Designing a nanobody against a Brachyspira DUF3343 protein

The target is a DUF3343 domain-containing protein from Brachyspira, possibly represented here by a single domain.

Target sequence: MIKIINKGLKRFYMIEKNEKRLIITFNTTTDVLRAEKVFKENNILGKIISIPSEISAGCGLTWESKIELREVLIKILKENNIEYDNIYEINK

Starting nanobody: DVQLVESGGGLVQPGGSLRLSCAASESIVSTYSMAWYRQGPGEQRELVAVILIGGSLWYADSVKGRFTISRDNAKNMVYLLMSNLRPEDTAVYYCNRLLGEPWGQGTQVTVSS

Predicted structure:
């Protein structure tokens, strides 16, 4: 559920905003840390988070960022020989 | 504050070419991955081309083989060479850091038969 925000105007009502986020899972903690390093070297906006409960009840670290980065992040991972597990899009 | 000034847009016939330029008010072109975006009539802004810090290039499938992104770090400039333009390329084009803000005014490209 997404509500439109007028750009350039201050918002006078609370607007509830659902945005899809890109989640990349990895097979090892080493791989997620390697991914974070190369992403940050390219100033990719995003962060490591605990694996969302929508994906798994277990423990683990994943990369989270905006969905429009999907293809760019895949390119970076491939160029750096970093294997990932899966890519998910979830609502936050 | 970062200011971005896009230029080089215009009216062109299908099959034509244009070169867009982007001037940044600060030395960001050498220190960030830079991108061109476009927003067509009634469309959401979409990512078109990216030049990563290390020089690797990414292009949306819709423009692959027709568009070329480049940059001049010394002049703090980013360029988009567009060739073999099609009506569906009609949009306002913006440059920025990858997923950066704020946005410039953009430059209008109109491809009309």
């Amino acid at each position: 559920m997404i509500k439109i925000i007028n750009k350039g105007l201050k918002r006078f009502y609370m607007i509830e905003k659902n945005e899809k986020r890109l989640i990349i899972t990895f097979n090892t903690t080493t791989d997620v840390l390697r991914a974070e390093k190369v992403f940050k070297e390219n100033n990719i906006l995003g962060k490591i988070i605990s694996i969302p409960s929508e994906i798994s009840a277990g423990c683990g670290l994943t990369w989270e960022s905006k969905i429009e980065l999907r293809e760019v992040l895949i390119k970076i991972l491939k160029e750096n020989n970093i294997e990932y597990d899966n890519i998910y899009e979830i609502n936050k | 504050d970062v200011q971005l000034v896009e230029s080089g847009g215009g009216l062109v016939q299908p099959g034509g070419s244009l070169r867009l330029s982007c001037a940044a008010s600060e030395s960001i072109v050498s220190t960030y991955s830079m991108a061109w975006y476009r927003q067509g009539p009634g469309e959401q802004r979409e990512l078109v081309a990216v030049i990563l810090i290390g020089g690797s290039l990414w292009y949306a499938d819709s423009v692959k083989g027709r568009f070329t992104i480049s940059r001049d770090n010394a002049k703090n400039m980013v360029y988009l060479l567009m060739s073999n333009l099609r009506p569906e390329d009609t949009a306002v084009y913006y440059c920025n850091r990858l997923l950066g803000e704020p946005w410039g005014q953009g430059t209008q490209v109109t491809v009309s038969s």

The site spans the target's helical residues Val38, Glu41, Asn42, Glu68, Leu69, Glu71, Val72, Lys75, Ile76 and Glu79, and its loop residues Asn43, Ile44, Leu45 and Lys66. Numbering is sequential along each chain and follows no antibody scheme.

All structures and effects on binding here are computed, and none is measured. Each mutant is built from and compared with the incumbent, the best design so far. Changes are always in the nanobody.

Mutant 1. Changing leucine 52 to valine and isoleucine 53 to tryptophan, both in CDR2, is expected to hurt binding. In the incumbent, these side chains rest against the target's Ile76 and Asn42, respectively. The mutant cannot be placed reliably, so its contacts are unknown. Valine may fall short, or tryptophan may crowd the surface.

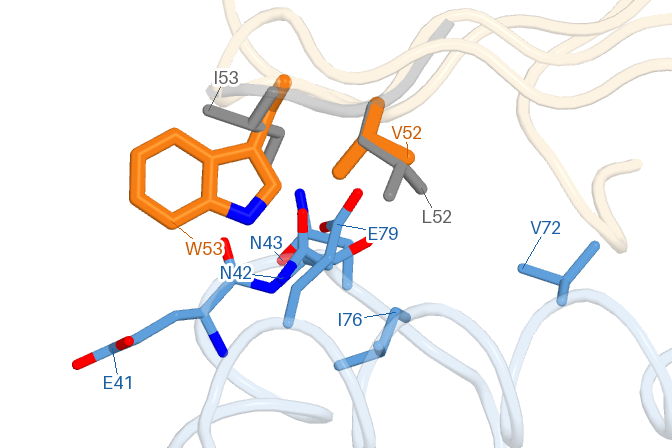
Leucine 52 to valine and isoleucine 53 to tryptophan, overlaid on the incumbent's pose near target Asn42 and Ile76, with old side chains gray, new ones orange and target residues blue. These views use one predicted model apiece and draw its polar contacts as dashes; the discussion ignores those that don't recur across predictions.

Mutant 2. With glycine 54 to histidine in CDR2 and leucine 99 to valine in CDR3, predicted binding is about the same. Histidine grazes the target's Glu41 and Asn42, where glycine grazed only Asn42. Valine gives up leucine's contacts with target Lys66 and Leu69 and just brushes Leu45, suggesting that those contacts are dispensable. The incumbent stays.

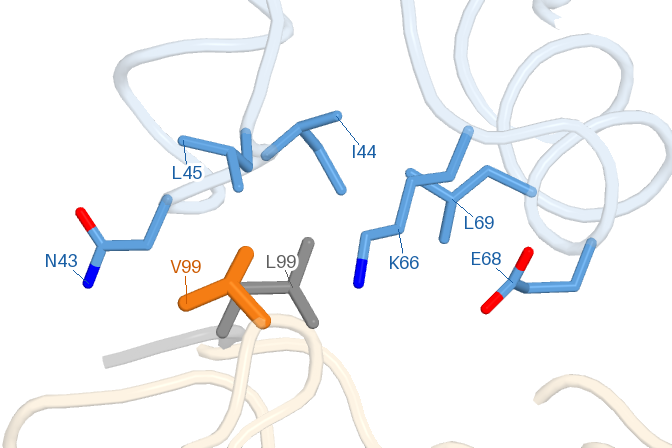
Leucine 99 to valine, near target Leu45, Lys66 and Leu69.

Mutant 3. Serine 33 to glutamine in CDR1, together with leucine 52 to methionine, is predicted to destabilize the complex. The nanobody's Ser33 hydrogen-bonds to the backbone of target Asn42, and a longer side chain might overshoot. Methionine also reshapes the group that meets target Ile76. No dependable pose emerges to test either idea.

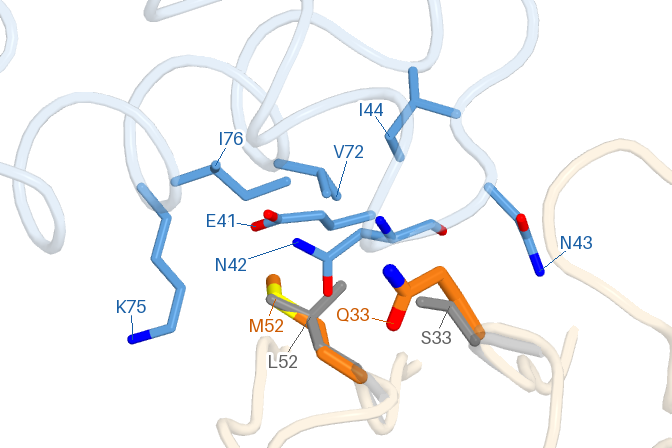
Serine 33 to glutamine and leucine 52 to methionine, overlaid on the incumbent's pose near target Asn42 and Ile76.

Mutant 4. Leucine 99 to tryptophan, on its own, is expected to leave binding essentially unchanged. The large ring keeps contact with the target's Lys66 and trades Leu69 for Leu45. This position apparently has room for bulk but gains little from it, and the incumbent remains.

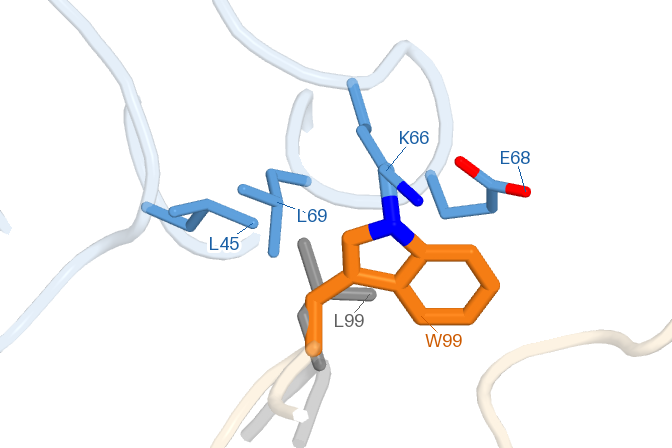
Leucine 99 to tryptophan, near target Leu45, Lys66 and Leu69.

Mutant 5. Combining serine 33 to arginine with isoleucine 53 to leucine gives what is expected to be a weaker binder. Both original residues meet the target's Asn42, and the mutant's placement is uncertain. A long, charged arginine is a more drastic replacement than leucine, although this pair cannot assign the blame.

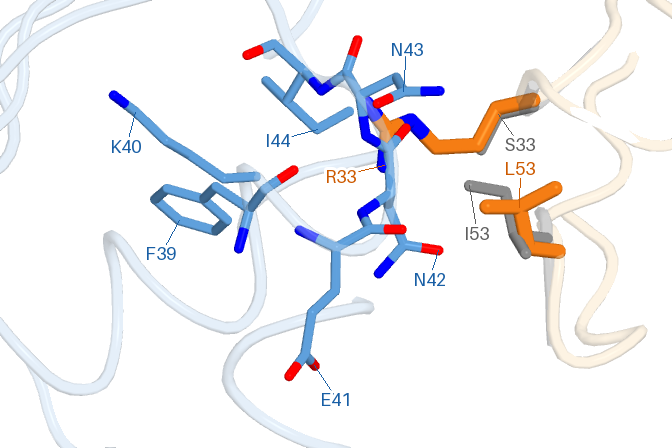
Serine 33 to arginine and isoleucine 53 to leucine, overlaid on the incumbent's pose near target Asn42 and Asn43.

Mutant 6. Tryptophan 58 to histidine in CDR2 and leucine 98 to valine in CDR3 are together expected to hurt. The incumbent's tryptophan covers target Glu71, Val72 and Lys75, while its leucine meets Leu69. Both replacements are smaller and plausibly bury less nonpolar surface, but the model offers no trustworthy arrangement.

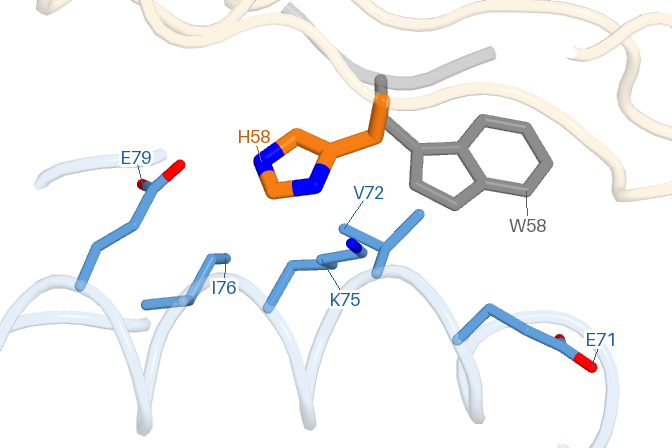
Tryptophan 58 to histidine, near target Glu71, Val72 and Lys75.

Mutant 7. Leucine 52 to isoleucine with isoleucine 53 to tyrosine is predicted to destabilize the complex. Whether the contacts with target Ile76 and Asn42 survive is unknown, since the pose is unreliable. As in mutant 1, a side chain branched near the backbone accompanies a new aromatic ring, and either could fit poorly.

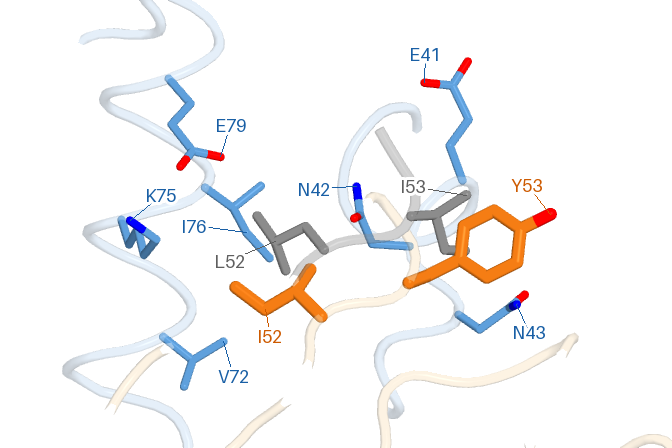
Leucine 52 to isoleucine and isoleucine 53 to tyrosine, near target Asn42 and Ile76.

Mutant 8. After leucine 52 to arginine and leucine 99 to phenylalanine, the nanobody is expected to be a weaker binder. It has no well-defined placement. Position 99, beside target Lys66 and Leu69, has already accepted a larger ring, so suspicion falls on the charge introduced beside the target's nonpolar Ile76.

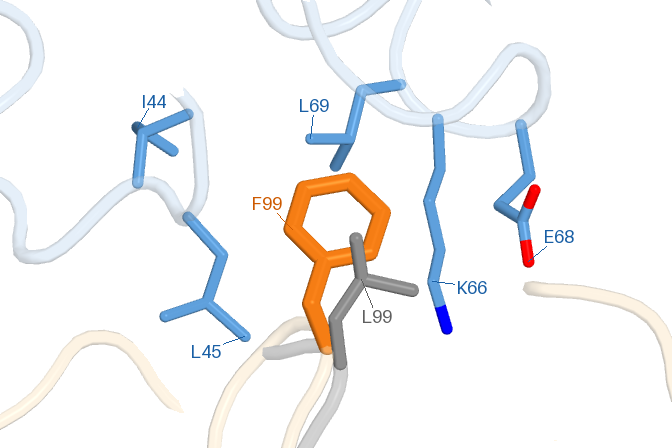
Leucine 99 to phenylalanine, overlaid on the incumbent's pose near target Lys66 and Leu69.

Mutant 9. Serine 56 to methionine in CDR2 and glycine 100 to methionine in CDR3 are predicted to stabilize the complex greatly. At 56, a hydrogen bond to target Glu79 gives way to packing along Lys75, Ile76 and Glu79. At 100, where glycine had no steady partner, methionine reaches target Leu45. The nanobody's Leu57 loses its backbone hydrogen bond to Lys75. Added nonpolar contact probably outweighs the lost bonds, though the methionines' separate shares are unknown. This mutant becomes the incumbent.

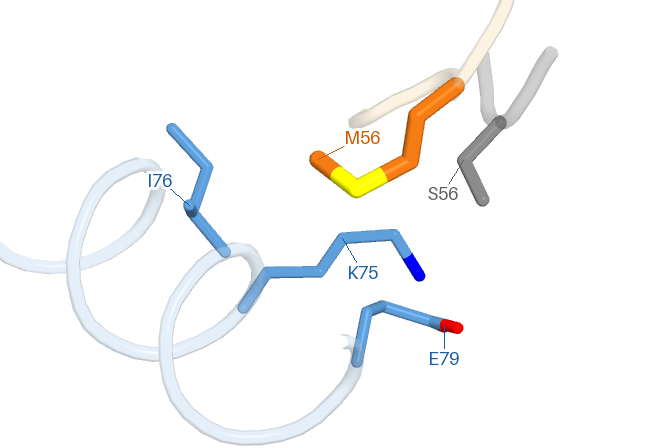
Serine 56 to methionine, near target Lys75, Ile76 and Glu79.

Mutant 10. Changing leucine 52 to serine and its CDR2 neighbor leucine 57 to arginine is expected to hurt badly. The incumbent's Leu52 now contacts both Asn42 and Ile76 of the target, whereas Leu57 only skims Lys75. No credible pose results. Serine could leave a gap, and arginine could repel the lysine.

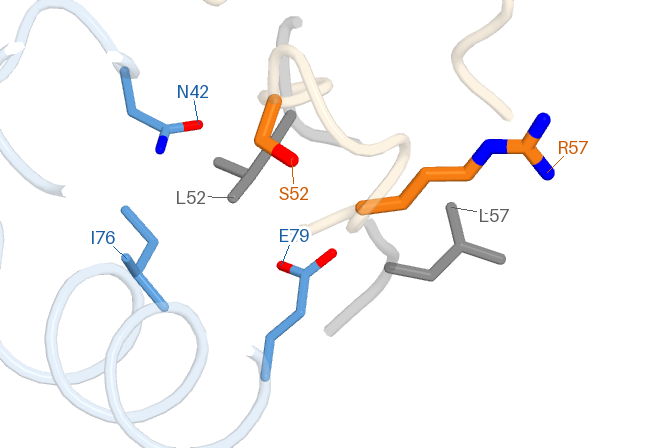
Leucine 52 to serine and leucine 57 to arginine, near target Asn42, Ile76 and Glu79.

Mutant 11. Isoleucine 53 to asparagine plus tryptophan 58 to leucine is expected to make a much weaker binder. Isoleucine lies against target Asn42 and Asn43, and tryptophan spans Glu71, Val72 and Lys75. Leucine is nonpolar but probably too small to match the ring's coverage. With the pose unresolved, the asparagine may also be responsible.

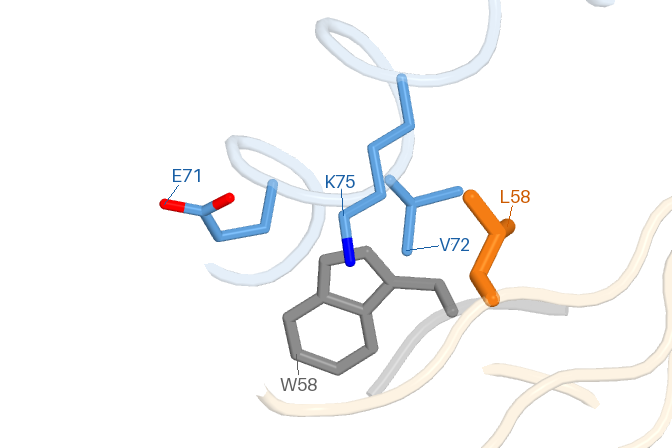
Tryptophan 58 to leucine, near target Glu71, Val72 and Lys75.

Mutant 12. Glycine 54 to threonine with leucine 99 to isoleucine is expected to help. Threonine turns a marginal touch on target Asn42 into close packing, with backbone and side-chain hydrogen bonds. Isoleucine meets the same target residues that leucine now does: Lys66, Glu68 and Leu69. The contacts point toward threonine, whose hydroxyl suits an amide partner, but it is not tested alone. Both changes are carried forward.

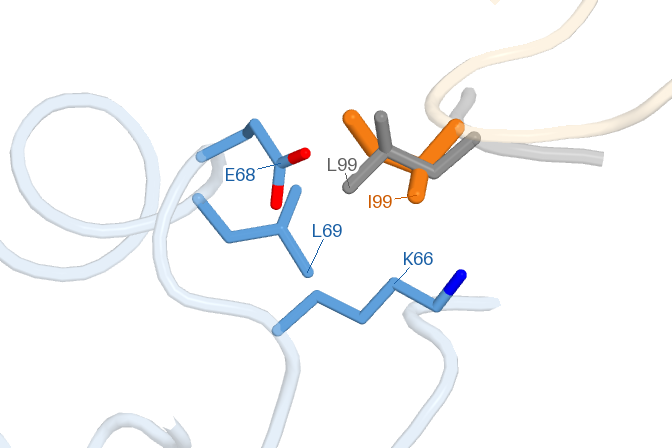
Leucine 99 to isoleucine, near target Lys66, Glu68 and Leu69.

Mutant 13. Isoleucine 53 to serine and methionine 56 to isoleucine make little predicted difference. Serine replaces isoleucine's packing against target Asn42 and Asn43, and its backbone bond to Asn42, with a hydrogen bond to Asn43. The nanobody's Thr31 loses its own backbone bond to Asn43. Isoleucine at 56 keeps target Lys75 and Glu79 but misses Ile76. The contacts do not explain why these losses cost so little. The incumbent stands.

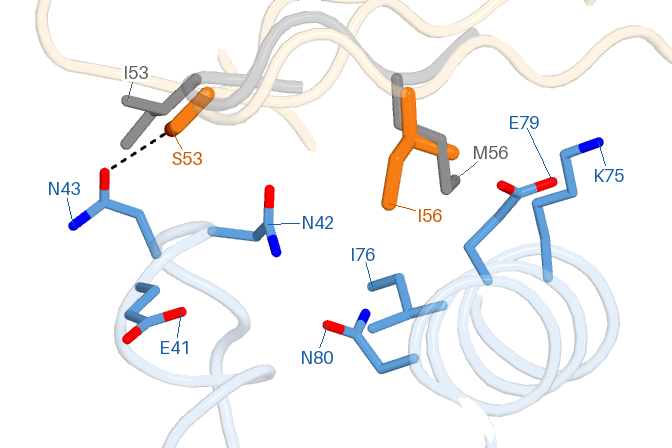
Isoleucine 53 to serine and methionine 56 to isoleucine, near target Asn43, Lys75 and Glu79.

Mutant 14. Methionine 56 to isoleucine, this time with leucine 98 to methionine, is predicted to destabilize the complex severely. Position 56 again loses target Ile76, while position 98 shifts from target Leu69 to Val72. Because mutant 13 tolerates the same isoleucine, losing the leucine-to-leucine fit is the likelier cause, though neither change is isolated.

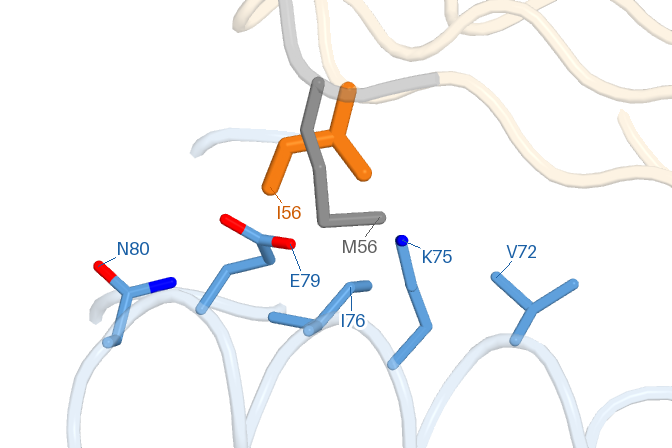
Methionine 56 to isoleucine, near target Lys75, Ile76 and Glu79.

Mutant 15. Tyrosine 32 to tryptophan in CDR1, with threonine 54 to glutamine, is expected to give a stronger binder. Tryptophan settles against target Asn43, which tyrosine by now hardly reaches. Glutamine preserves threonine's interactions with target Asn42 and adds a hydrogen bond to Glu41. A broader ring and a longer polar side chain could each contribute, and both enter the new incumbent.

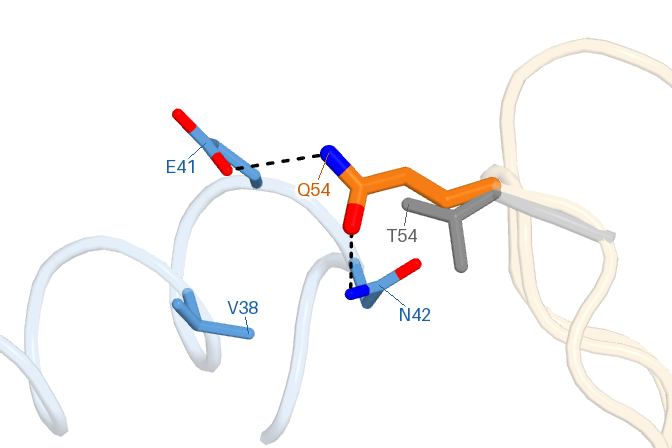
Threonine 54 to glutamine, near target Val38, Glu41 and Asn42.

Mutant 16. Isoleucine 99 to alanine is predicted to stabilize the complex. Of isoleucine's target partners, Leu45, Lys66, Glu68 and Leu69, alanine packs only with Leu69, but its backbone now hydrogen-bonds to Lys66. The nanobody's framework residue Tyr37 also gains a hydrogen bond and close contact with Glu68. Larger residues are tolerated here, yet a small one seems to let these polar groups approach. Alanine is kept.

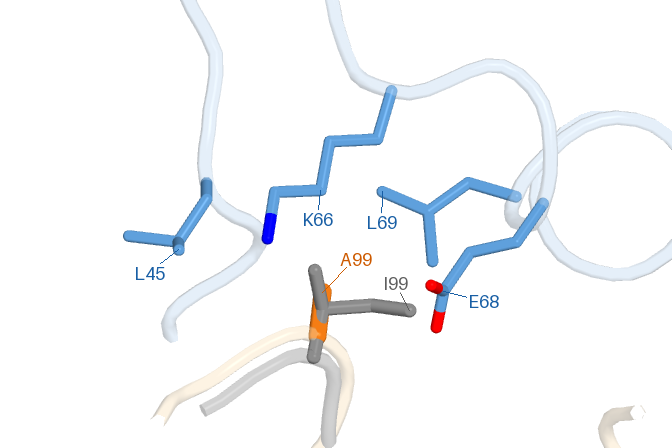
Isoleucine 99 to alanine, near target Lys66, Glu68 and Leu69.

Mutant 17. Serine 33 to lysine and tryptophan 58 to lysine are expected to hurt substantially. They remove the hydroxyl that bonds to the backbone of target Asn42 and the ring covering Glu71, Val72 and Lys75. Flexible, charged lysines probably imitate neither well, though no reliable pose shows where they go.

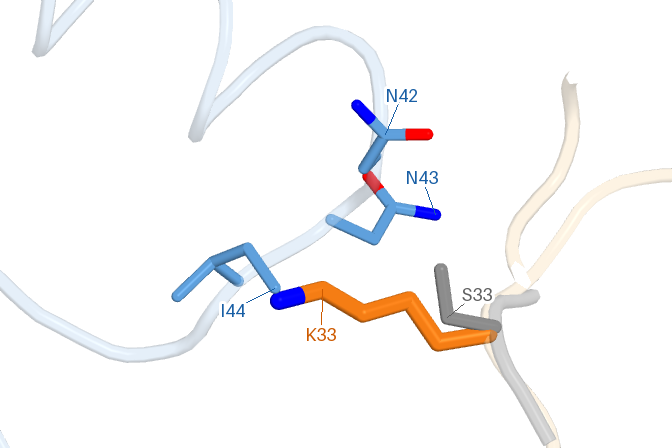
Serine 33 to lysine, overlaid on the incumbent's pose near target Asn42, Asn43 and Ile44.

The best design overall is mutant 16, which is expected to be a much stronger binder than the start and has a confidently modelled interface. Its new residues are Trp32, Gln54, Met56, Ala99 and Met100, and the backbone bond from its Leu57 to target Lys75 is present again.

Final nanobody: DVQLVESGGGLVQPGGSLRLSCAASESIVSTWSMAWYRQGPGEQRELVAVILIQGMLWYADSVKGRFTISRDNAKNMVYLLMSNLRPEDTAVYYCNRLAMEPWGQGTQVTVSS

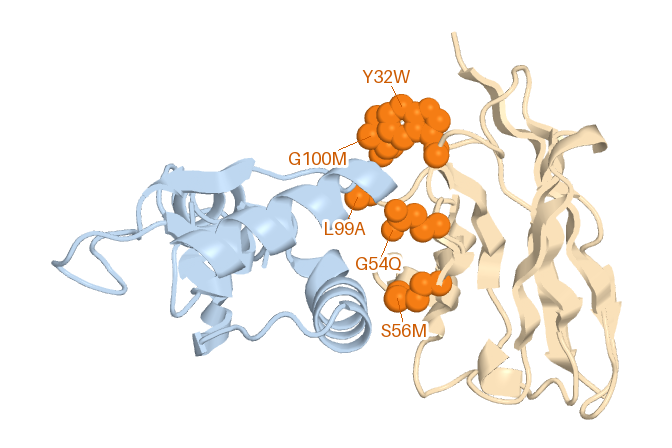
The final complex, with the target pale blue, the nanobody pale orange and side chains that differ from the start as orange spheres.

Around the target's Glu41, Asn42 and Asn43, the predictions favor hydrogen bonding backed by close packing: a small hydroxyl at nanobody position 33, a polar side chain such as glutamine at 54, and tryptophan at 32. Along the helix from Leu69 to Glu79, they favor nonpolar coverage by the nanobody's Leu52, Met56, Trp58 and Leu98. Near target Lys66 and Glu68, they favor alanine at 99 alongside framework Tyr37, with methionine at 100 reaching target Leu45.

They argue against long side chains at nanobody position 33, aromatic rings at 53, and replacing Leu52, Trp58 or Leu98. Each of these warnings rests on paired changes, so it is less certain than the preference for alanine over isoleucine at 99, which is tested alone.